# Shaping an antibody against a DUF1491 domain-containing protein

The starting design is an antibody Fv that sits over a loop and the neighboring strands of its target, a DUF1491 domain-containing protein. All structures here are modeled, and every verdict on binding is a prediction drawn from them rather than a measurement.

Target: MLHELKTEIWVGALIARAQIAGASAYVVKKGDLDVGSVIVKTASLNCPAELLVPSRNMSGDVIFVRFEPNQRLDGSVERSREFAIDQYIQKRIAQDRDLWVVEIEDKHGRNFLIEPVE

Starting design: VH: QVQLQESGAELVRPGASVKLSCKASGYLSDKDTINWVKQRPGQGLEWIGNIRPEYGITNYNQKFKDKATLTVDKSSNTAYIQLSSPTSEDSAVYYCTRAKSNTAYWGQGTTLTVSA VL: DIQLTQSPALMSASPGEKVTMTCSASSSFNNSYWYQQKPRSSPKPWIYLTSRLSSGVPARFSGSGSGTSYSLTISSMEAEDAATYYCQQVEYYPATFGGGTKLELK

Computed backbone of the complex, before any changes:
């Protein structure tokens, strides 16, 4: 859950920061304007895809956590990182109609979050 | 390394308001949220609330809303908890905590004893 | 409020035994935090973000879980691991702690 800003405003600020820096940023799924949670996907031709998921640190401050896809060592089907991220996103969209999904495409793989990323 | 220094033990009579302090080593920035936690003898941990120095934003556990008041004095890098109308149920160790990166700092705890 | 129930409240383990304790929640949250507390000492951060070990925590500790069920595991008990362990959620106010699991050396 995002902090004090209404979600629509927070998302708009993120997109603006990305665009000013020359990156592309899109709302893939719009959620609740006021209190929707936001997950952020980054992708580019030169950088591995990442997904940043909101959480809180031990003091209760908002942070983002890098999603780590499971990788099996038992010989099961290997999956690309981006495929695993996209599957997780679809699962979250199906479970939470208030969820926002933002995608950022940047040559340097930047996410443009002002919150700490763990 | 000690990052949070709490005030010394207090013995108070019922009803006599008391204010406990938690001094941060170094600078306490506007974004350094301070949490307060209560632990009664032989019992578990109970979150009282937190305060973010920026704009004095507080969040209270509803159980403690009428008992505890959290404040911060940025000029002295000190957070405070004031307990109103103490009773024997308020006798406990009070901890302040602050997160930094992937760790958390806890003060050493202040023992409050409310005499019968 | 999210109530956290830790099980068992008290347990004993001999050196070398595997120890697992659980933290069950009344409603779902995304990441658990764990603290170790020894007598006359402040709680120490032990596990953060469900599975990450705090600095200085031995590799024999691990954390796992999601939703309403989280656990802390010690792969091989050592004498220094005798302590009380608390789980916490911080994502929904009021932040809440479990009641603790006291782990004793047998």

The prefixes H: and L: mark the binder's heavy and light chains, and target residues have no prefix. Numbering is sequential along each chain.

Both chains meet at the target's M58 and S59. H:A99, H:A104, L:Y33, L:Y35 and L:P45 surround the methionine, while H:N35 and the backbone of H:A99 hydrogen-bond to the serine. Farther out, H:T33 bonds to D61, L:N31 bonds to S55, and L:L49 rests against V65 and E118. Each step makes one or two swaps in the best design so far, called the template.

## Step 1: L:R52N

L:R52, in CDR-L2, donates a hydrogen bond to the backbone of E118. For binding to the target, swapping it for asparagine is predicted to be harmful.

The variant has no reliable pose, so its contacts are unknown. Asparagine may simply be too short to reach that backbone. The template is unchanged.

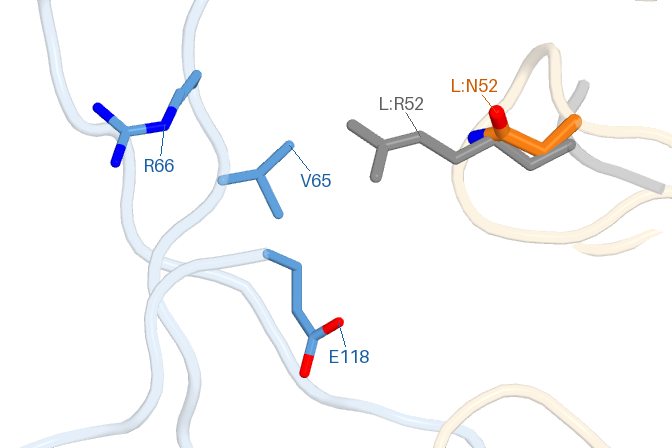
L:R52N beside V65, R66 and E118, with the old side chain gray, the new one orange and target residues blue. The close-ups each come from a single predicted structure, whose polar contacts are dashed; the discussion ignores those that don't recur across predictions.

## Step 2: H:R98Y and L:Y33L

H:R98, in CDR-H3, only grazes S59. L:Y33, in CDR-L1, lies against N57 and M58 and bonds to the R56 backbone. Assuming the binder acquires both swaps, the complex is expected to be less stable.

No trustworthy pose emerges. Leucine lacks tyrosine's ring and hydroxyl, which could loosen the hold around M58, but the heavy-chain swap may also contribute. Neither is kept.

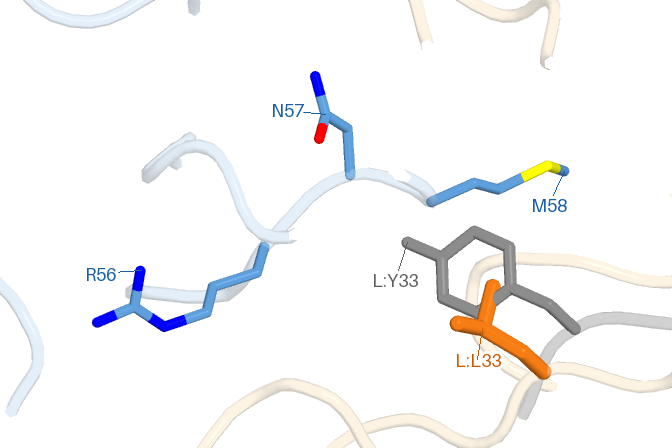
L:Y33L with the target's R56, N57 and M58.

## Step 3: L:Y33R and L:R52E

This pair replaces the ring against N57 and M58 with arginine, and the arginine bonded to E118 with glutamate. The result is predicted to be a looser binder than the template.

Its placement is uncertain. Plausibly, a charge suits the nonpolar M58 poorly, or the glutamate repels E118. Both swaps are dropped.

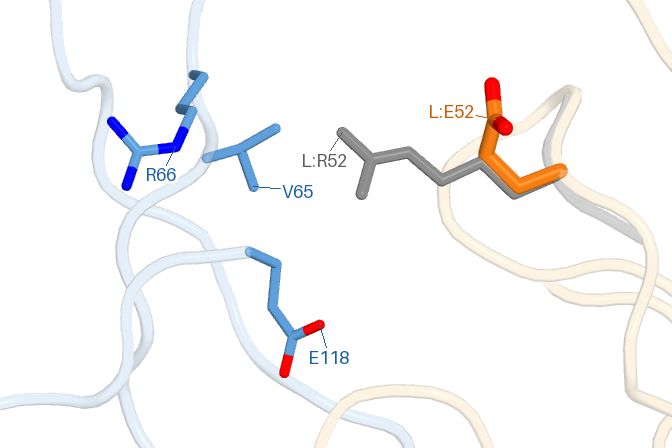
L:R52E laid onto the template's pose, near V65, R66 and E118.

## Step 4: L:Y33W

Tryptophan replaces the tyrosine that touches N57 and M58 and bonds to the R56 backbone. For predicted binding, this swap is highly beneficial, and the variant becomes the template.

L:W33 still packs against N57 and M58, but the hydrogen bond goes and the pose shifts. H:R52 gains a salt bridge to D61, and both it and H:T33 now bond to the S59 backbone. In exchange, H:T33 releases D61 and H:N35 leaves S59. The broader ring probably helps both by covering M58 and by reseating the heavy chain. Notice that one swap can rearrange contacts on the other chain.

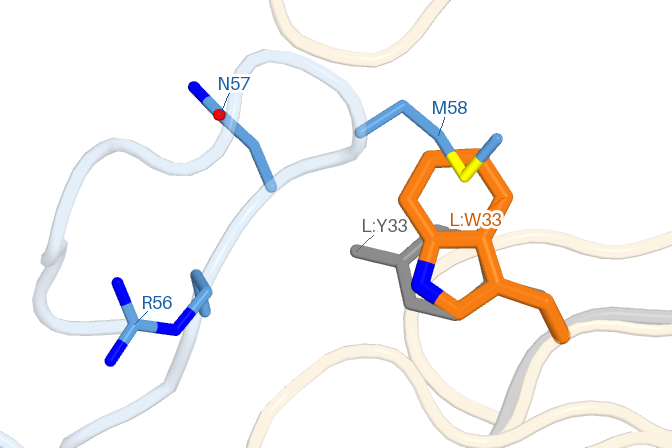
L:Y33W near R56, N57 and M58, with the earlier binder laid onto the variant's pose.

## Step 5: H:S101R and L:W33P

H:S101, in CDR-H3, bonds through its backbone to M58 and S59, while L:W33 covers N57 and M58. With arginine and proline in their places, the complex is predicted to be far less stable.

The variant cannot be placed with confidence. Proline removes the aromatic surface and constrains the backbone, making it the likelier cause, though the arginine is not tested alone. The template stays.

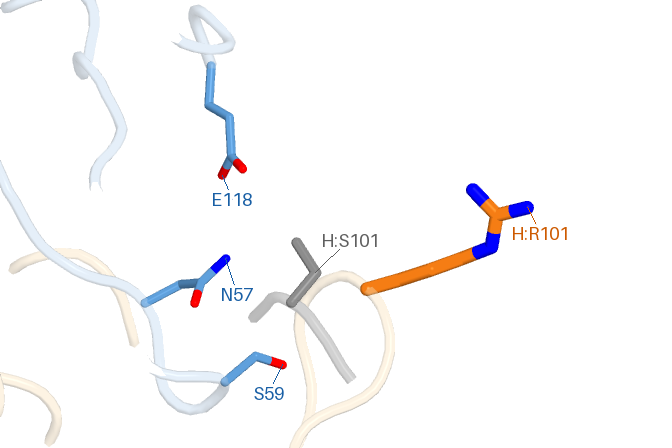
H:S101R laid onto the template's pose, near N57, S59 and E118.

## Step 6: H:N102S

Under evaluation is serine in place of H:N102, a CDR-H3 residue that hydrogen-bonds to E118. The resulting design is predicted to bind about as tightly as the template.

Serine makes a bond to E118 too, suggesting that either small polar side chain serves. The template keeps its asparagine.

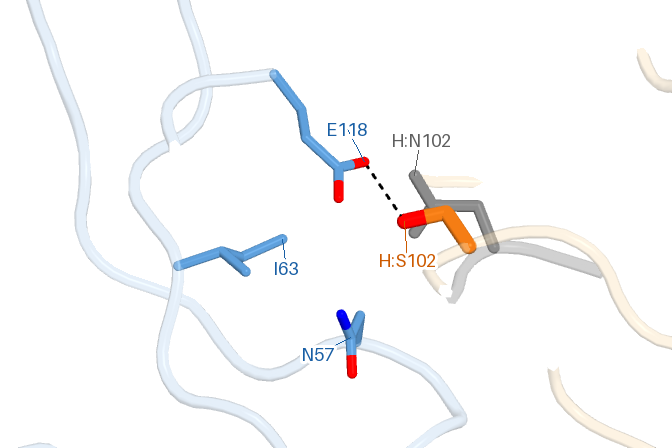
H:N102S with the target's N57, I63 and E118.

## Step 7: H:S101F and L:S28R

H:S101 makes backbone bonds to M58 and S59, and L:S28, in CDR-L1, just brushes R92. For binding, swapping them for phenylalanine and arginine is predicted to be harmful.

L:R28 gains packing and hydrogen bonds with Q95. However, H:F101 only skims N57 and M58, and L:N30 stops packing against P54. New contacts at the rim apparently fail to repay the lost backbone bonds at the center, and the pair is discarded.

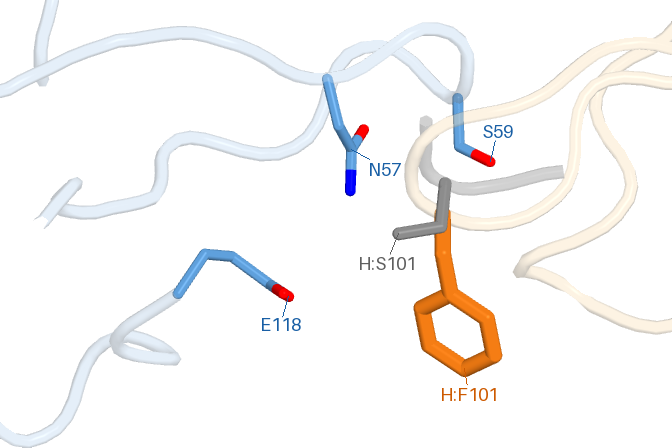
H:S101F with the target's N57, S59 and E118.

## Step 8: H:R52F and L:V90T

H:R52, in CDR-H2, pairs with D61 and bonds to the S59 backbone. L:V90, in CDR-L3, sits against M58. If the binder takes both swaps, the complex is expected to be much less stable.

There is no dependable pose to inspect. Phenylalanine can make neither of arginine's polar contacts, and threonine brings a hydroxyl to a nonpolar contact. Either could be costly, and neither is retained.

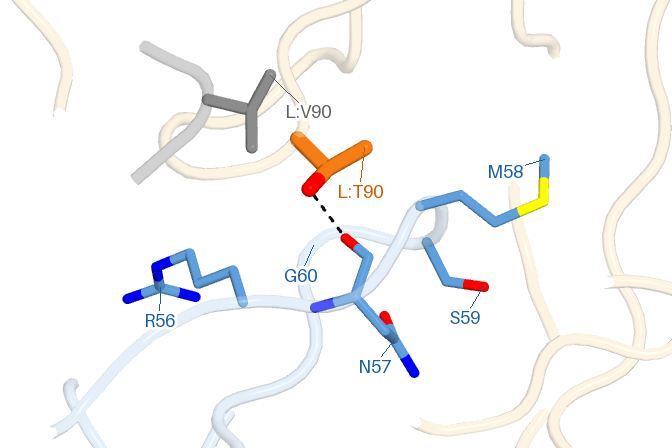
L:V90T beside the target stretch from R56 to G60.

## Step 9: H:K100H and L:W33Y

Histidine replaces H:K100, a CDR-H3 residue that scarcely meets S59, and tyrosine replaces the tryptophan over N57 and M58. The result is a looser predicted binder than the template, which stands.

H:H100 has no consistent contact. L:Y33 recovers its bond to the R56 backbone, but the pose shifts. H:T33 now bonds through its own backbone to S59 and D61, while both it and H:R52 lose their bonds to the S59 backbone, and H:D32 approaches the like-charged D61. Given step 4, the tyrosine is the likely cause.

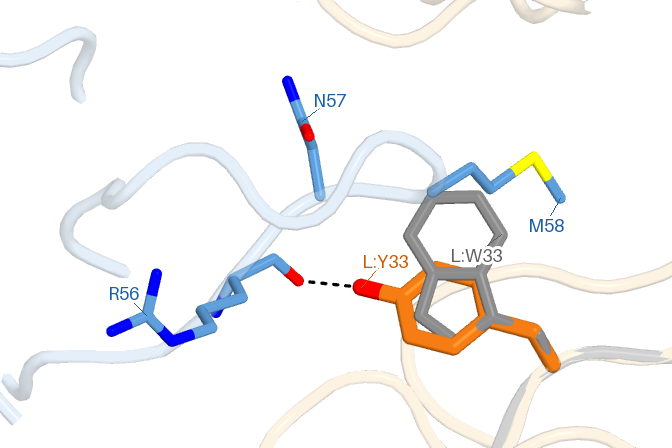
L:W33Y near R56, N57 and M58, with the earlier binder laid onto the variant's pose.

## Step 10: H:K100H and H:S101K

H:K100 lightly touches S59, and its neighbor H:S101 holds M58 and S59 through backbone bonds. For binding, histidine and lysine at these positions are predicted to be beneficial. Both enter the template.

The new residues make the same contacts as the old, so the contacts do not explain the gain. Neither swap can be credited alone.

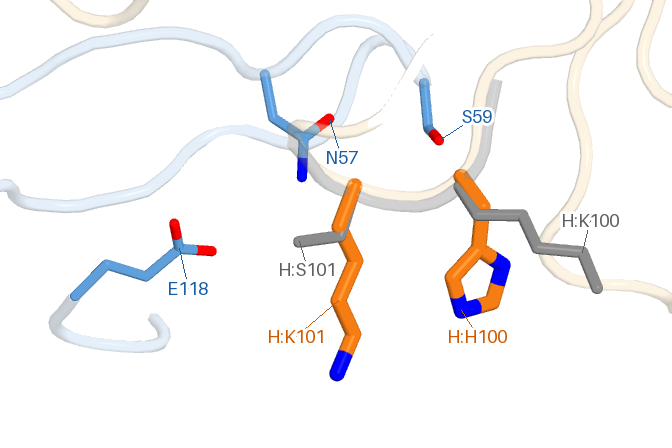
H:K100H and H:S101K with the target's N57, S59 and E118.

## Step 11: H:N102S and L:N31F

H:N102 bonds to E118, and L:N31, in CDR-L1, bonds to S55. Assuming the binder acquires serine and phenylalanine here, the complex is predicted to be more stable. Both are carried forward.

H:S102 keeps the E118 bond, while L:F31 spreads across V53, S55 and V65. L:R52 gains a bond to the R66 backbone, although packing is lost between L:N30 and P54, L:W33 and N57, and L:E91 and R56. Since H:N102S alone makes little difference in step 6, phenylalanine probably supplies the gain: two valines on the target's strands suit a hydrophobic ring.

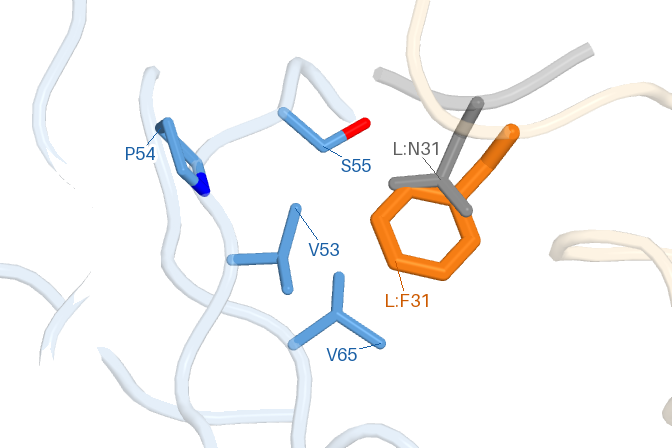
L:N31F with the target's V53, P54, S55 and V65.

## Step 12: H:A99R and L:N30L

H:A99, in CDR-H3, fits against M58 and bonds through its backbone to S59. L:N30, in CDR-L1, touches V53 and bonds to R92 and the P54 backbone. With arginine and leucine there, the design is predicted to be a far looser binder than the template.

No reliable pose is found. Arginine may crowd M58, and leucine's side chain cannot hydrogen-bond. Both swaps are set aside.

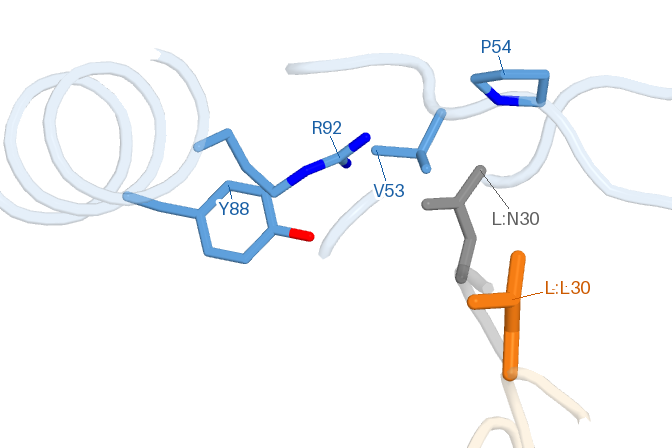
L:N30L with the target's V53, P54, Y88 and R92.

## Step 13: H:S102Y and L:N30K

Tyrosine replaces the serine bonded to E118, and lysine replaces the asparagine bonded to P54 and R92. For predicted binding, the pair is very harmful, and the template is unchanged.

H:Y102 merely leans on E118. L:K30 contacts V53 and P54 and keeps the P54 bond, but loses the one to R92. Packing increases around N57 and M58, yet H:K101 loses its backbone-to-backbone bond with S59, and L:E91 its packing on S55. The missing hydrogen bonds, perhaps with a positive charge near R92, likely outweigh the added packing.

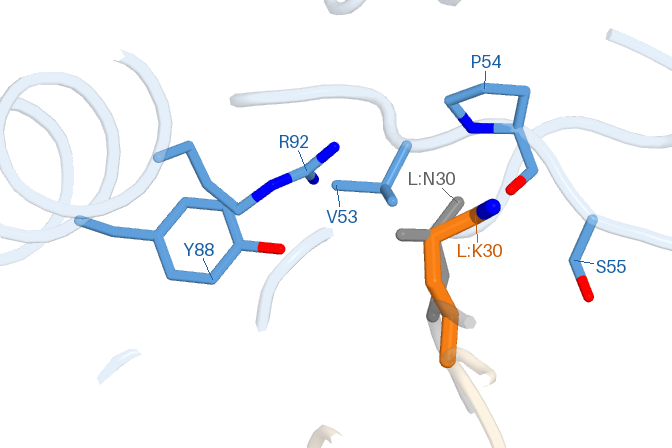
L:N30K with the target's V53, P54, S55, Y88 and R92.

## Step 14: H:K101D and H:A104S

Within CDR-H3, H:K101 makes backbone bonds to M58 and S59, and H:A104 now hardly reaches M58. Should the binder acquire aspartate and serine, the complex is expected to be about as stable as before.

H:D101 preserves those bonds despite lying near the like charges of D61 and E118, and H:S104 remains marginal. This suggests that the backbone at H:101 matters more than its charge. The pair is not adopted.

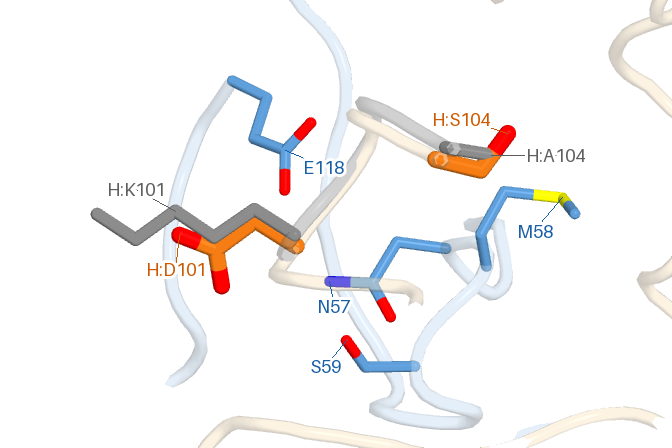
H:K101D and H:A104S with the target's N57, M58, S59 and E118.

## Step 15: L:F31N and L:W33Y

This pair restores the starting residues in place of the ring on V53, S55 and V65 and the ring on M58. The resulting design is predicted to bind far more loosely than the template, which is retained.

L:N31 bonds to S55 again, and L:Y33 bonds to the R56 backbone while still touching M58. At these positions, broad aromatic packing appears to be worth more than the recovered hydrogen bonds.

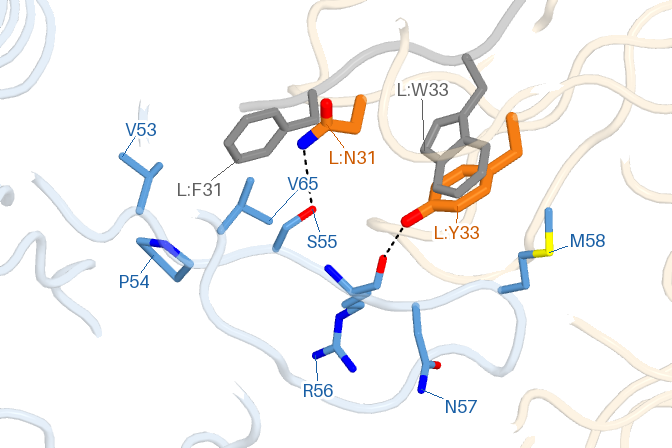
L:F31N and L:W33Y beside the target's V53 through M58 and V65.

## What the target wants

The best design is the template from step 11, carrying H:K100H, H:S101K, H:N102S, L:N31F and L:Y33W. It is predicted to bind far better than the starting design, and its interface is modeled with confidence.

Final design: VH: QVQLQESGAELVRPGASVKLSCKASGYLSDKDTINWVKQRPGQGLEWIGNIRPEYGITNYNQKFKDKATLTVDKSSNTAYIQLSSPTSEDSAVYYCTRAHKSTAYWGQGTTLTVSA VL: DIQLTQSPALMSASPGEKVTMTCSASSSFNFSWWYQQKPRSSPKPWIYLTSRLSSGVPARFSGSGSGTSYSLTISSMEAEDAATYYCQQVEYYPATFGGGTKLELK

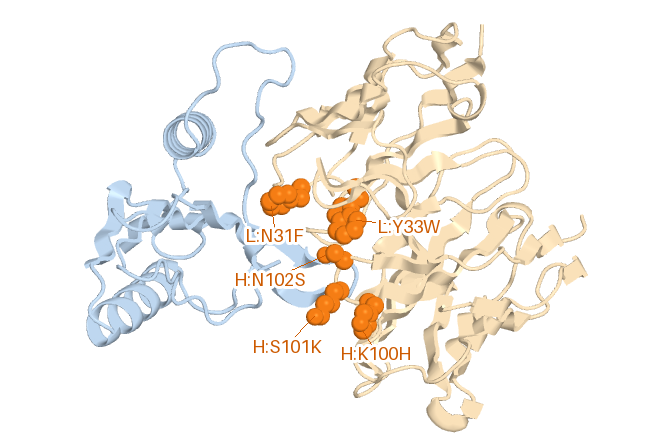
The whole final complex, with the target pale blue, the binder pale orange and side chains that differ from the start as orange spheres.

The predictions favor a nonpolar enclosure for M58, with tryptophan at L:33 supported by the small H:A99 and L:V90, and phenylalanine at L:31 over V53 and V65. Around this core they favor well-placed polar groups: arginine at H:52 for S59 and D61, asparagine at L:30 for P54 and R92, serine or asparagine at H:102 for E118, and arginine at L:52 to reach the target's backbone. H:101 appears to accept either charge, provided its backbone still bonds to M58 and S59.

The predictions disfavor shrinking the ring at L:33 or shortening L:R52. On the less certain evidence of paired swaps, they also argue against bulk at H:99, aromatic rings at H:101 or H:102, and giving up the polar contacts of H:R52 and L:N30.